# Tuning a minibinder, side chain by side chain

The target is the beta-lactamase hydrolase-like protein phosphatase-like domain-containing protein from Alcaligenaceae.

Target sequence: MIETSFTQLNEDYAVAPQMSPDEVRTAAKQGFKSLLINRPDGEGGPAQPTSQEMIELAESLGMTAVYLPIISGGPTEADVEEFAIVIETLPKPVLAYCRSGNRSATTYALAVARES

Starting binder sequence: MDAVKYLKIFLRFKNSDDQSLEKAMEFIAKKREAVMKSGSSSKDKKIFYRIYRRFMRVYLKRLKKAKKQ

Structure prediction before any mutation:
Amino acid sequence: MIETSFTQLNEDYAVAPQMSPDEVRTAAKQGFKSLLINRPDGEGGPAQPTSQEMIELAESLGMTAVYLPIISGGPTEADVEEFAIVIETLPKPVLAYCRSGNRSATTYALAVARES
Amino acid sequence: MDAVKYLKIFLRFKNSDDQSLEKAMEFIAKKREAVMKSGSSSKDKKIFYRIYRRFMRVYLKRLKKAKKQ
């Protein structure tokens, strides 16, 4: 069993800290249908995989993948509105990541609350 | 039509300041027409219109900024 740092919030949505390519492969094997990248490119320096690299990998594994960066200190109101559209549109279950997973989790909670 | 495809177009536009405003508008207008002609579900059309509204807000904000130089 490959150990992962994925935190399932509900049946449709999970969050993680910065993912490696191997963790994306694990997510695909576990049945995640979409990868949502919330960490801005460049935030962790040159060692951080780019969003394009991670999207290409996820797509090669049959997942849908999109880049919706949320700046540290966010989310903004616009981030929450756009996030709500993204989670409505993407095939479920969705796995989202940023640096620690906190932005991805907080923004999801705000988006869900706004849609109620 | 596929709402995921429209979402990706919007996010590409939003995430890049370098995109031609005229080309972006022409492109999304053509996709809007295609969605209206397609057999897309009412749910898919609702998602498209949410994406379209966000696109228009970003587009108009950038258009105003471009006019100021």

Nothing here rests on measurement: every structure and every outcome is a prediction.

## 1. Met25Lys

The binder's Met25 sits in helix 2 and has no lasting contact with the target. Is the Met25Lys variant predicted to be a poorer binder than the starting design?

No, a better one. Lys25 makes no lasting contact either, so the interface offers no direct explanation, though extra positive charge may suit this acidic target. The variant becomes the parent, the best design so far, on which further replacements are made.

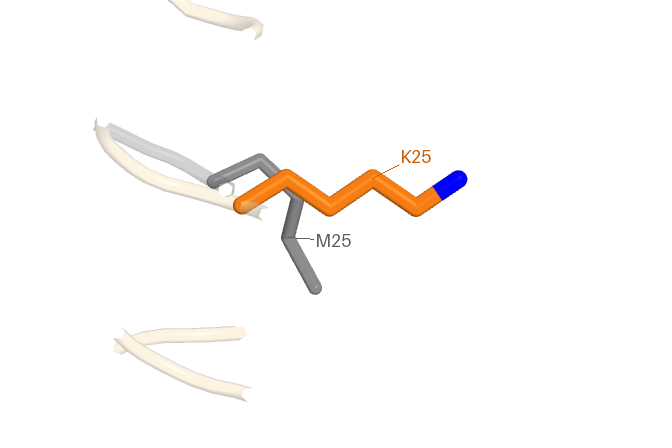
Met25Lys, with the old side chain gray and the new one orange; target residues, blue in close-ups, are too distant to appear here. Dashes in these pictures mark polar contacts in a single prediction; only those that persist from model to model count as bonds in the text.

## 2. Ala3Leu and Ile47Asn

In the binder, Ala3 of helix 1 grazes target Thr89, while Ile47 of helix 3 rests against target Glu88 and Thr89. Is this variant expected to bind less well than the parent?

Yes, far less well, and it cannot be placed reliably on the target. Polar asparagine may be a poor substitute for isoleucine's hydrophobic surface, or leucine may crowd the edge of the site.

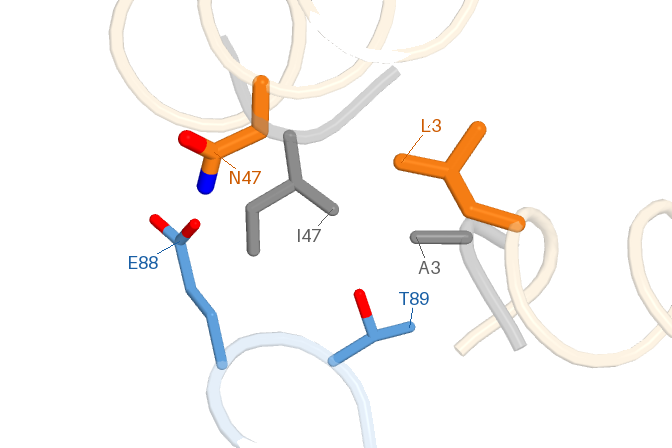
Ile47Asn and Ala3Leu laid onto the parent's pose, beside target Glu88 and Thr89.

## 3. Leu11Pro and Arg54Glu

Binder Leu11, in helix 1, touches target Val66. Binder Arg54, in helix 3, lies against target Glu82 and Ile85 and forms a salt bridge with that glutamate. How do these replacements change predicted binding?

They erode it severely, leaving no dependable model of the complex. Proline tends to break helices, and glutamate would face a target residue of its own charge. Either could be enough.

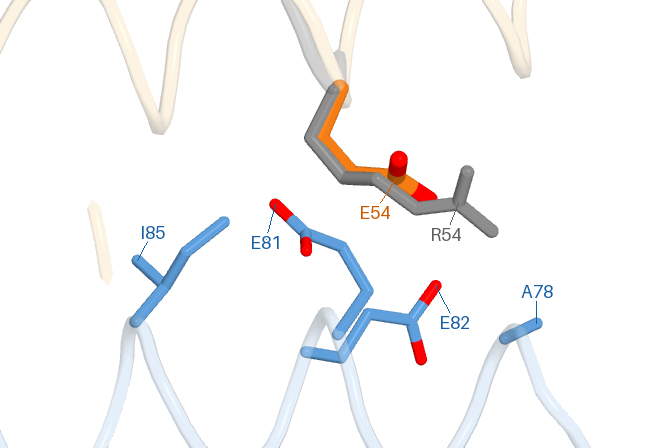
Arg54Glu overlaid on the parent's pose, with target Ala78, Glu81, Glu82 and Ile85.

## 4. Arg50Phe and Arg54Lys

Both of these helix 3 arginines lean on target Ile85. Binder Arg50 also pairs with target Glu88 and Glu115, and binder Arg54 with target Glu82. Do the replacements bring a computed gain in affinity?

No, they bring a large predicted loss, and the binder's position becomes uncertain. Phenylalanine cannot form salt bridges, while lysine keeps the charge but has less reach and fewer hydrogen bond donors than arginine. Their separate effects are unknown.

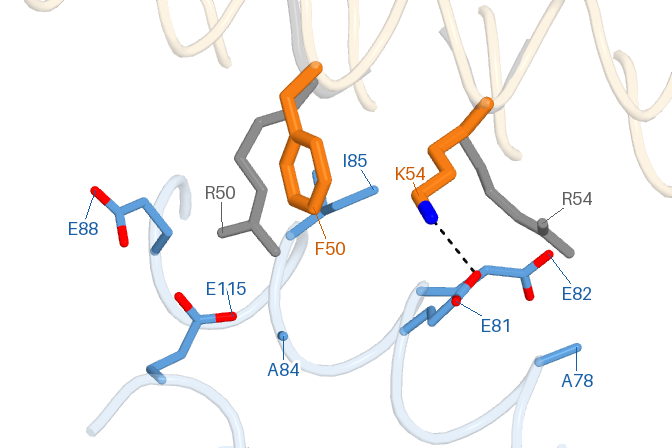
Arg54Lys and Arg50Phe among target residues including Glu81, Glu82, Ile85, Glu88 and Glu115.

## 5. Val4Ser and Arg50Pro

Val4, in the binder's first helix, only brushes target Thr64, Thr89 and Pro91, whereas binder Arg50 engages target Ile85, Glu88 and Glu115. Is this variant modelled as a poorer binder than the parent?

Yes, a much poorer one, with no clear binding arrangement. Proline is the likelier cause, since it removes the arginine's salt bridges and may kink helix 3, but serine could contribute.

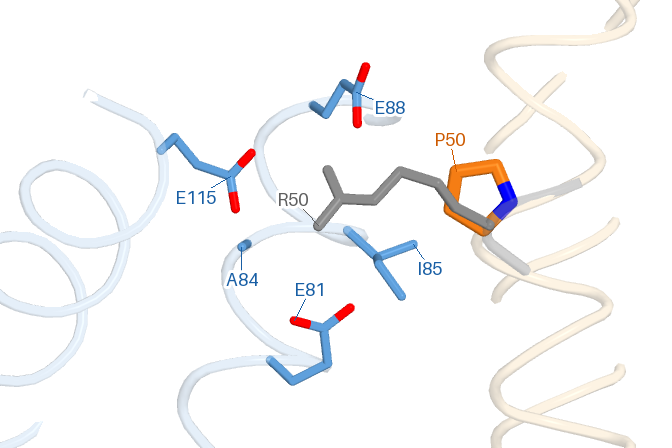
Arg50Pro placed on the parent's pose, near target Glu81, Ala84, Ile85, Glu88 and Glu115.

## 6. Leu7Val, Asn15Leu and Arg50Phe

On binder helix 1, Leu7 nestles against target Val86 and Thr89, and Asn15 touches target Tyr67 and hydrogen bonds to its backbone. Binder Arg50 bridges to target Glu88 and Glu115. Is the variant predicted to bind less well than the parent?

Yes, by a wide margin, and no trustworthy pose emerges. Each replacement plausibly costs something: valine is shorter than leucine, leucine's side chain cannot hydrogen bond, and phenylalanine has no charge.

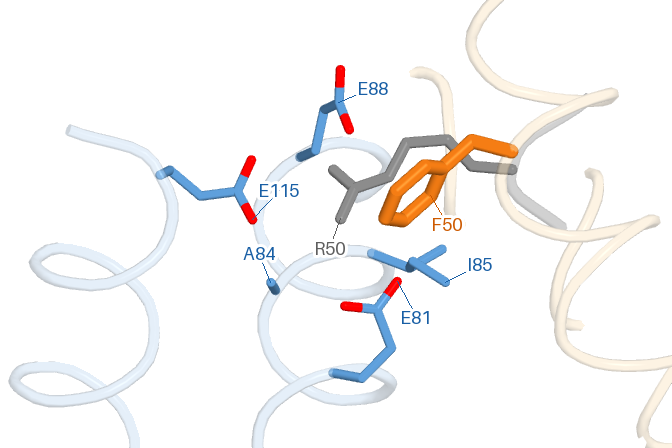
Arg50Phe superimposed on the parent's pose, with target Glu81, Ala84, Ile85, Glu88 and Glu115.

## 7. Lys43Arg, Lys46Arg and Leu60Arg

Lys43, Lys46 and Leu60 all lie in binder helix 3, and none holds a persistent contact with the target. What does changing them to arginine do to predicted binding?

It boosts it, and this variant becomes the parent. Binder Arg43 hydrogen bonds to the backbone of target Glu88, although it also comes near the like charge of target Lys92. Binder Arg46 forms a salt bridge with target Glu88, while binder Arg60 finds no partner.

Arginine's long reach and broad guanidinium group may secure contacts that lysine misses, but the gain belongs to the three replacements together.

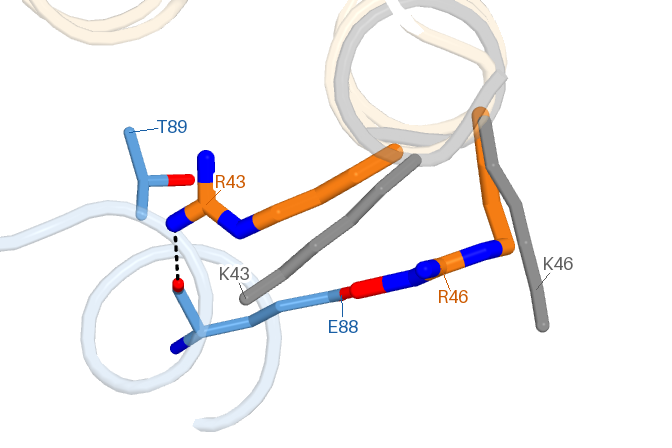
Lys43Arg and Lys46Arg beside target Glu88 and Thr89.

## 8. Arg32Tyr and Lys68Ala

The binder's Arg32, in helix 2, and Lys68, at the end of helix 3, have no regular partners on the target. Does replacing them raise the predicted affinity?

Yes, greatly, and both replacements pass into the new parent. Neither new side chain engages the target, yet binder Arg46 gains a salt bridge with target Glu115. A subtle adjustment of the helices might be responsible, though neither replacement can be credited alone.

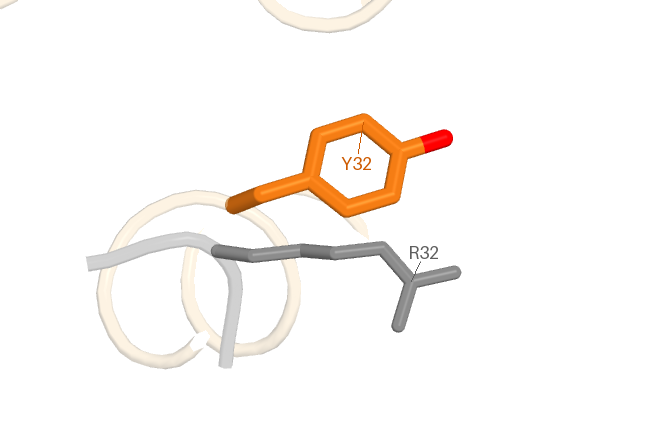
Arg32Tyr, with no target residue near enough to draw.

## 9. Leu7Thr, Ile51Thr and Arg54Tyr

Binder Leu7 meets target Val86 and Thr89. On binder helix 3, Ile51 covers target Ile85, and Arg54 lies along target Glu81 and Glu82, pairing with their charges. Is this variant expected to be a poorer binder than the parent?

Yes, far poorer, and its placement is unresolved. The threonines probably weaken the hydrophobic patch, being smaller and more polar, while tyrosine gives up the attraction to the glutamates.

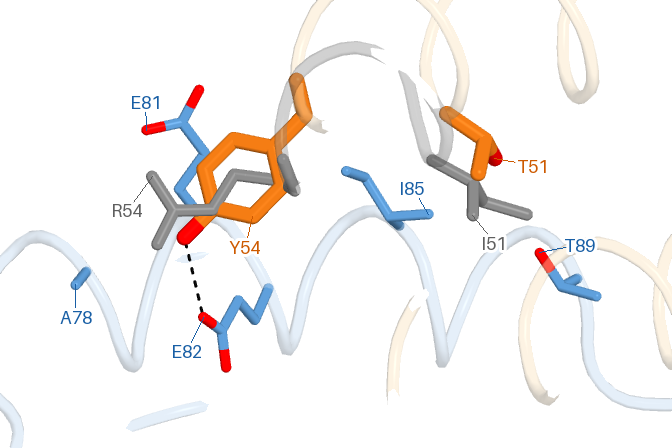
Arg54Tyr and Ile51Thr with target Ala78, Glu81, Glu82, Ile85 and Thr89.

## 10. Leu11Ala, Lys14Tyr and Ile47Met

Binder Leu11 contacts target Val66, and its helix 1 neighbour Lys14 presses against target Glu82 in a salt bridge. Binder Ile47 sits on target Glu88 and Thr89. Does the modelled variant bind less well than the parent?

Yes, it is predicted to bind much less well, without settling convincingly on the target. Lost hydrophobic bulk at position 11, lost charge at 14 and a more flexible side chain at 47 could each play a part.

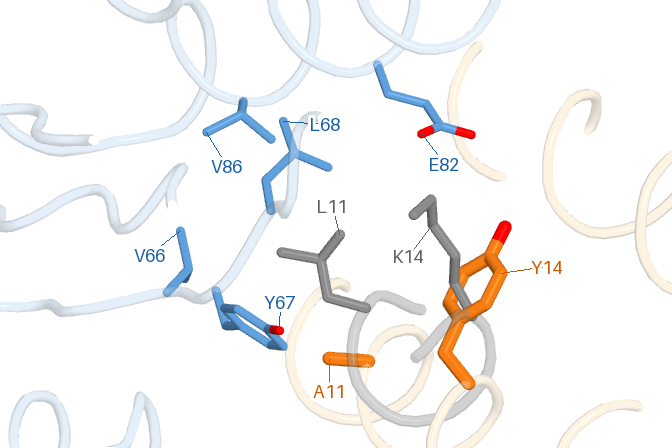
Leu11Ala and Lys14Tyr laid onto the parent's pose, with target Val66, Tyr67, Leu68, Glu82 and Val86.

## 11. Asp2Asn

Asp2 lies in the loop at the binder's start and has no stable target contact. How does Asp2Asn affect computed binding?

It erodes it sharply. Asn2 finds no partner either, but the binder shifts: its Asn15 no longer rests against target Tyr67, its Arg46 loses the salt bridge to target Glu115, and its Arg54 stops leaning on target Glu81. Aspartate often stabilizes the beginning of a helix, so losing its charge might unsettle helix 1, although the contacts cannot establish this.

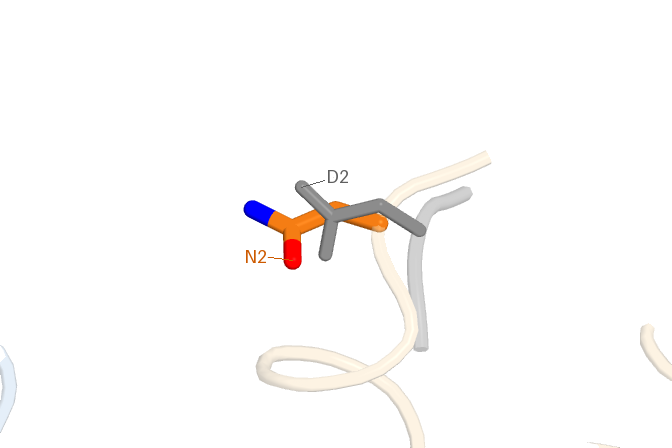
Asp2Asn, with no target residue within drawing range.

## 12. Leu63Lys and Lys67Ala

Leu63 and Lys67 sit late in binder helix 3, and neither touches the target consistently. Do these replacements yield a predicted gain in affinity?

No, they reduce it considerably. The new residues also stay out of the interface, but binder Lys8 and Leu11 lose their packing against target Val66, as does binder Lys14 against target Glu82. The effect seems indirect, perhaps because Leu63 helps hold the helices together.

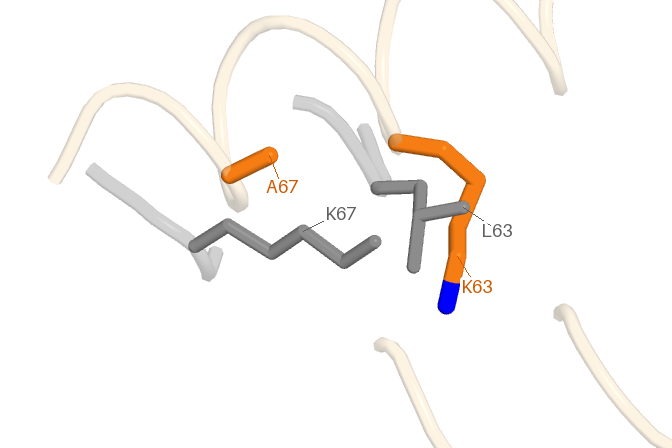
Leu63Lys and Lys67Ala, too far from the target for its residues to be shown.

## 13. Ser16Asn and Ser40Ala

Both serines occupy binder loops and lack sustained contact with the target. Is the variant predicted to be a poorer binder than the parent?

Yes, much poorer, with no reliable bound structure. The contacts do not explain this. Serines can cap helices and support tight turns, so one or both may help position the binding helices.

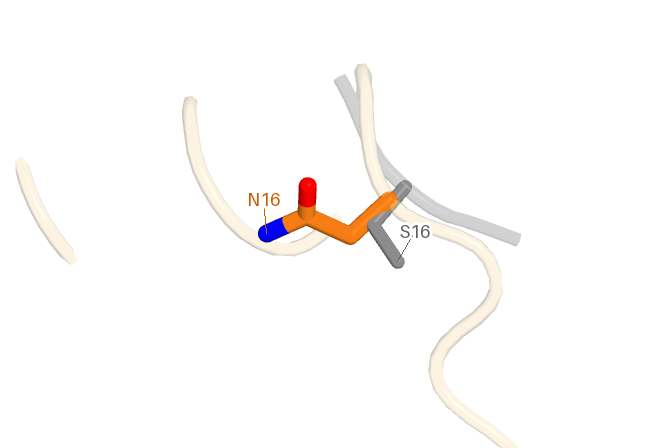
Ser16Asn overlaid on the parent's pose, with no target residue close enough to show.

## 14. Phe10Asn

The binder's Phe10, in helix 1, lies against target Glu82. Is the Phe10Asn variant expected to bind less well than the parent?

Yes, far less well, and where it would sit is unclear. As this is a lone replacement, the loss can be assigned to position 10. Small, polar asparagine probably cannot supply the packing surface of the aromatic ring, whether against the target or within the binder.

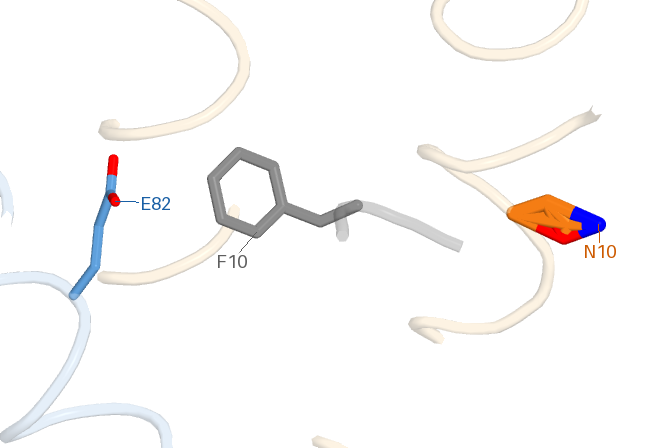
Phe10Asn next to target Glu82.

## 15. Lys64Ala and Ala66Arg

Lys64 and Ala66, near the end of binder helix 3, make no enduring target contacts. What happens to predicted binding when they are replaced?

It falls steeply. Neither new residue takes hold of the target, but the pose moves. Binder Lys8 and Leu11 come away from target Val66, and binder Lys14 loses its close fit with target Glu82. Net charge is unchanged, and the contacts leave the cause of the shift unexplained.

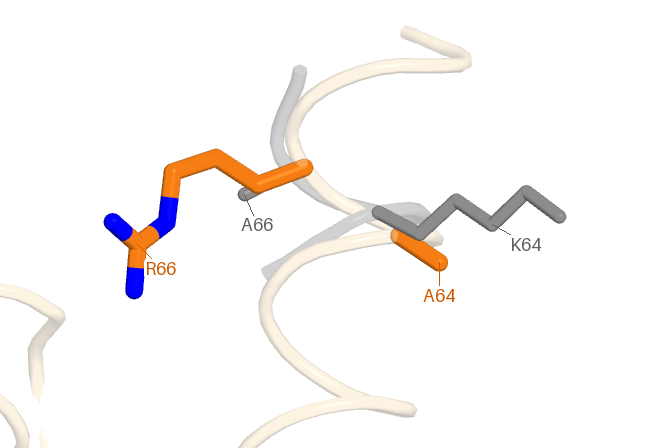
Lys64Ala and Ala66Arg, with the parent laid onto the variant's pose and no target residue near enough to draw.

## 16. Arg46Ile and Ile47Val

Binder Arg46 forms salt bridges with target Glu88 and Glu115, and the adjacent Ile47 fits against target Glu88 and Thr89. Do these replacements improve the computed affinity?

No, they lower it greatly, and the complex is no longer well defined. Isoleucine cannot pair with glutamate, which is a likely cost, and the shorter valine may loosen the fit next door.

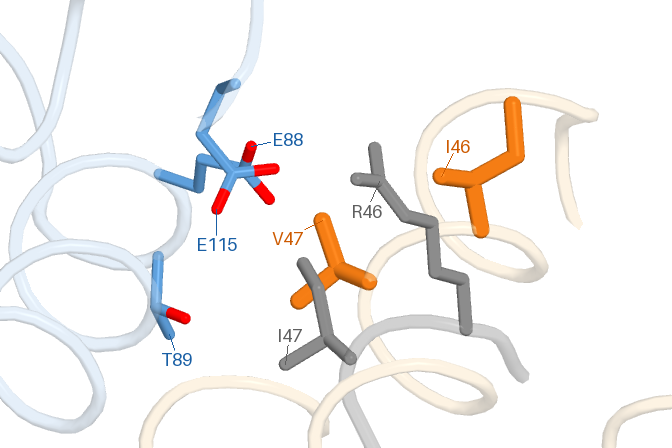
Ile47Val and Arg46Ile with target Glu88, Thr89 and Glu115.

## 17. Asp2Asn, Arg54Ala and Arg62Lys

Binder Arg54 pairs with target Glu81 and Glu82, while the binder's Asp2, in the opening loop, and Arg62, in helix 3, have no firm target contacts. Is this variant modelled as a poorer binder than the parent?

Yes, a far poorer one that lacks a credible pose. Alanine removes both the charge and the reach of Arg54. However, Asp2Asn is already very damaging alone, so this result cannot show how much the alanine costs.

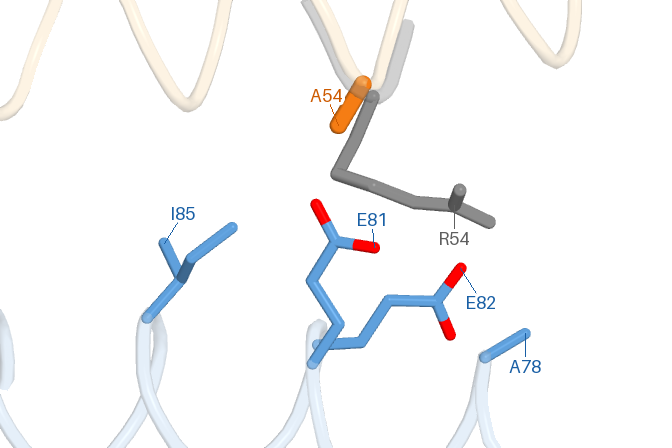
Arg54Ala placed on the parent's pose, facing target Ala78, Glu81, Glu82 and Ile85.

## What this target wants from a binder

The best design is variant 8, which carries Met25Lys, Arg32Tyr, Lys43Arg, Lys46Arg, Leu60Arg and Lys68Ala. It is predicted to bind far better than the starting design, and its interface is modelled with confidence.

Its sequence: MDAVKYLKIFLRFKNSDDQSLEKAKEFIAKKYEAVMKSGSSSRDKRIFYRIYRRFMRVYRKRLKKAKAQ

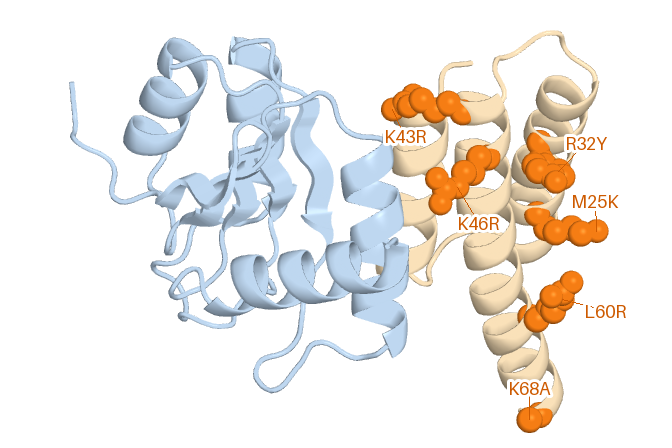
The final complex, with the target pale blue, the binder pale orange and side chains that differ from the start as orange spheres.

The predictions favor long, positively charged side chains facing the target's glutamates. On binder helix 3, Arg46 and Arg50 pair with target Glu88 and Glu115, Arg54 with target Glu81 and Glu82, and Arg57 with target Glu81, while Arg43 reaches the backbone of target Glu88. On binder helix 1, Lys8 pairs with target Glu59 and Lys14 with target Glu82, and the polar Asn15 hydrogen bonds to the backbone of target Tyr67.

Among these charges, the predictions favor substantial hydrophobic side chains. Binder Leu7, Ile47 and Ile51 cover the target helix around Ile85, Val86 and Thr89, and binder Leu11 meets target Val66. Binder Phe10, against target Glu82, has the most direct support, since the other interface positions are changed only in groups or not at all.

The models argue against prolines in the binding helices, smaller or polar residues in the hydrophobic patch, and removing or reversing the charges that face the glutamates. They also call for care away from the interface: changes there can help, but replacing binder Asp2, the loop serines 16 and 40 together, or the helix 3 pairs 63 and 67 or 64 and 66 brings large predicted losses in the variants tried.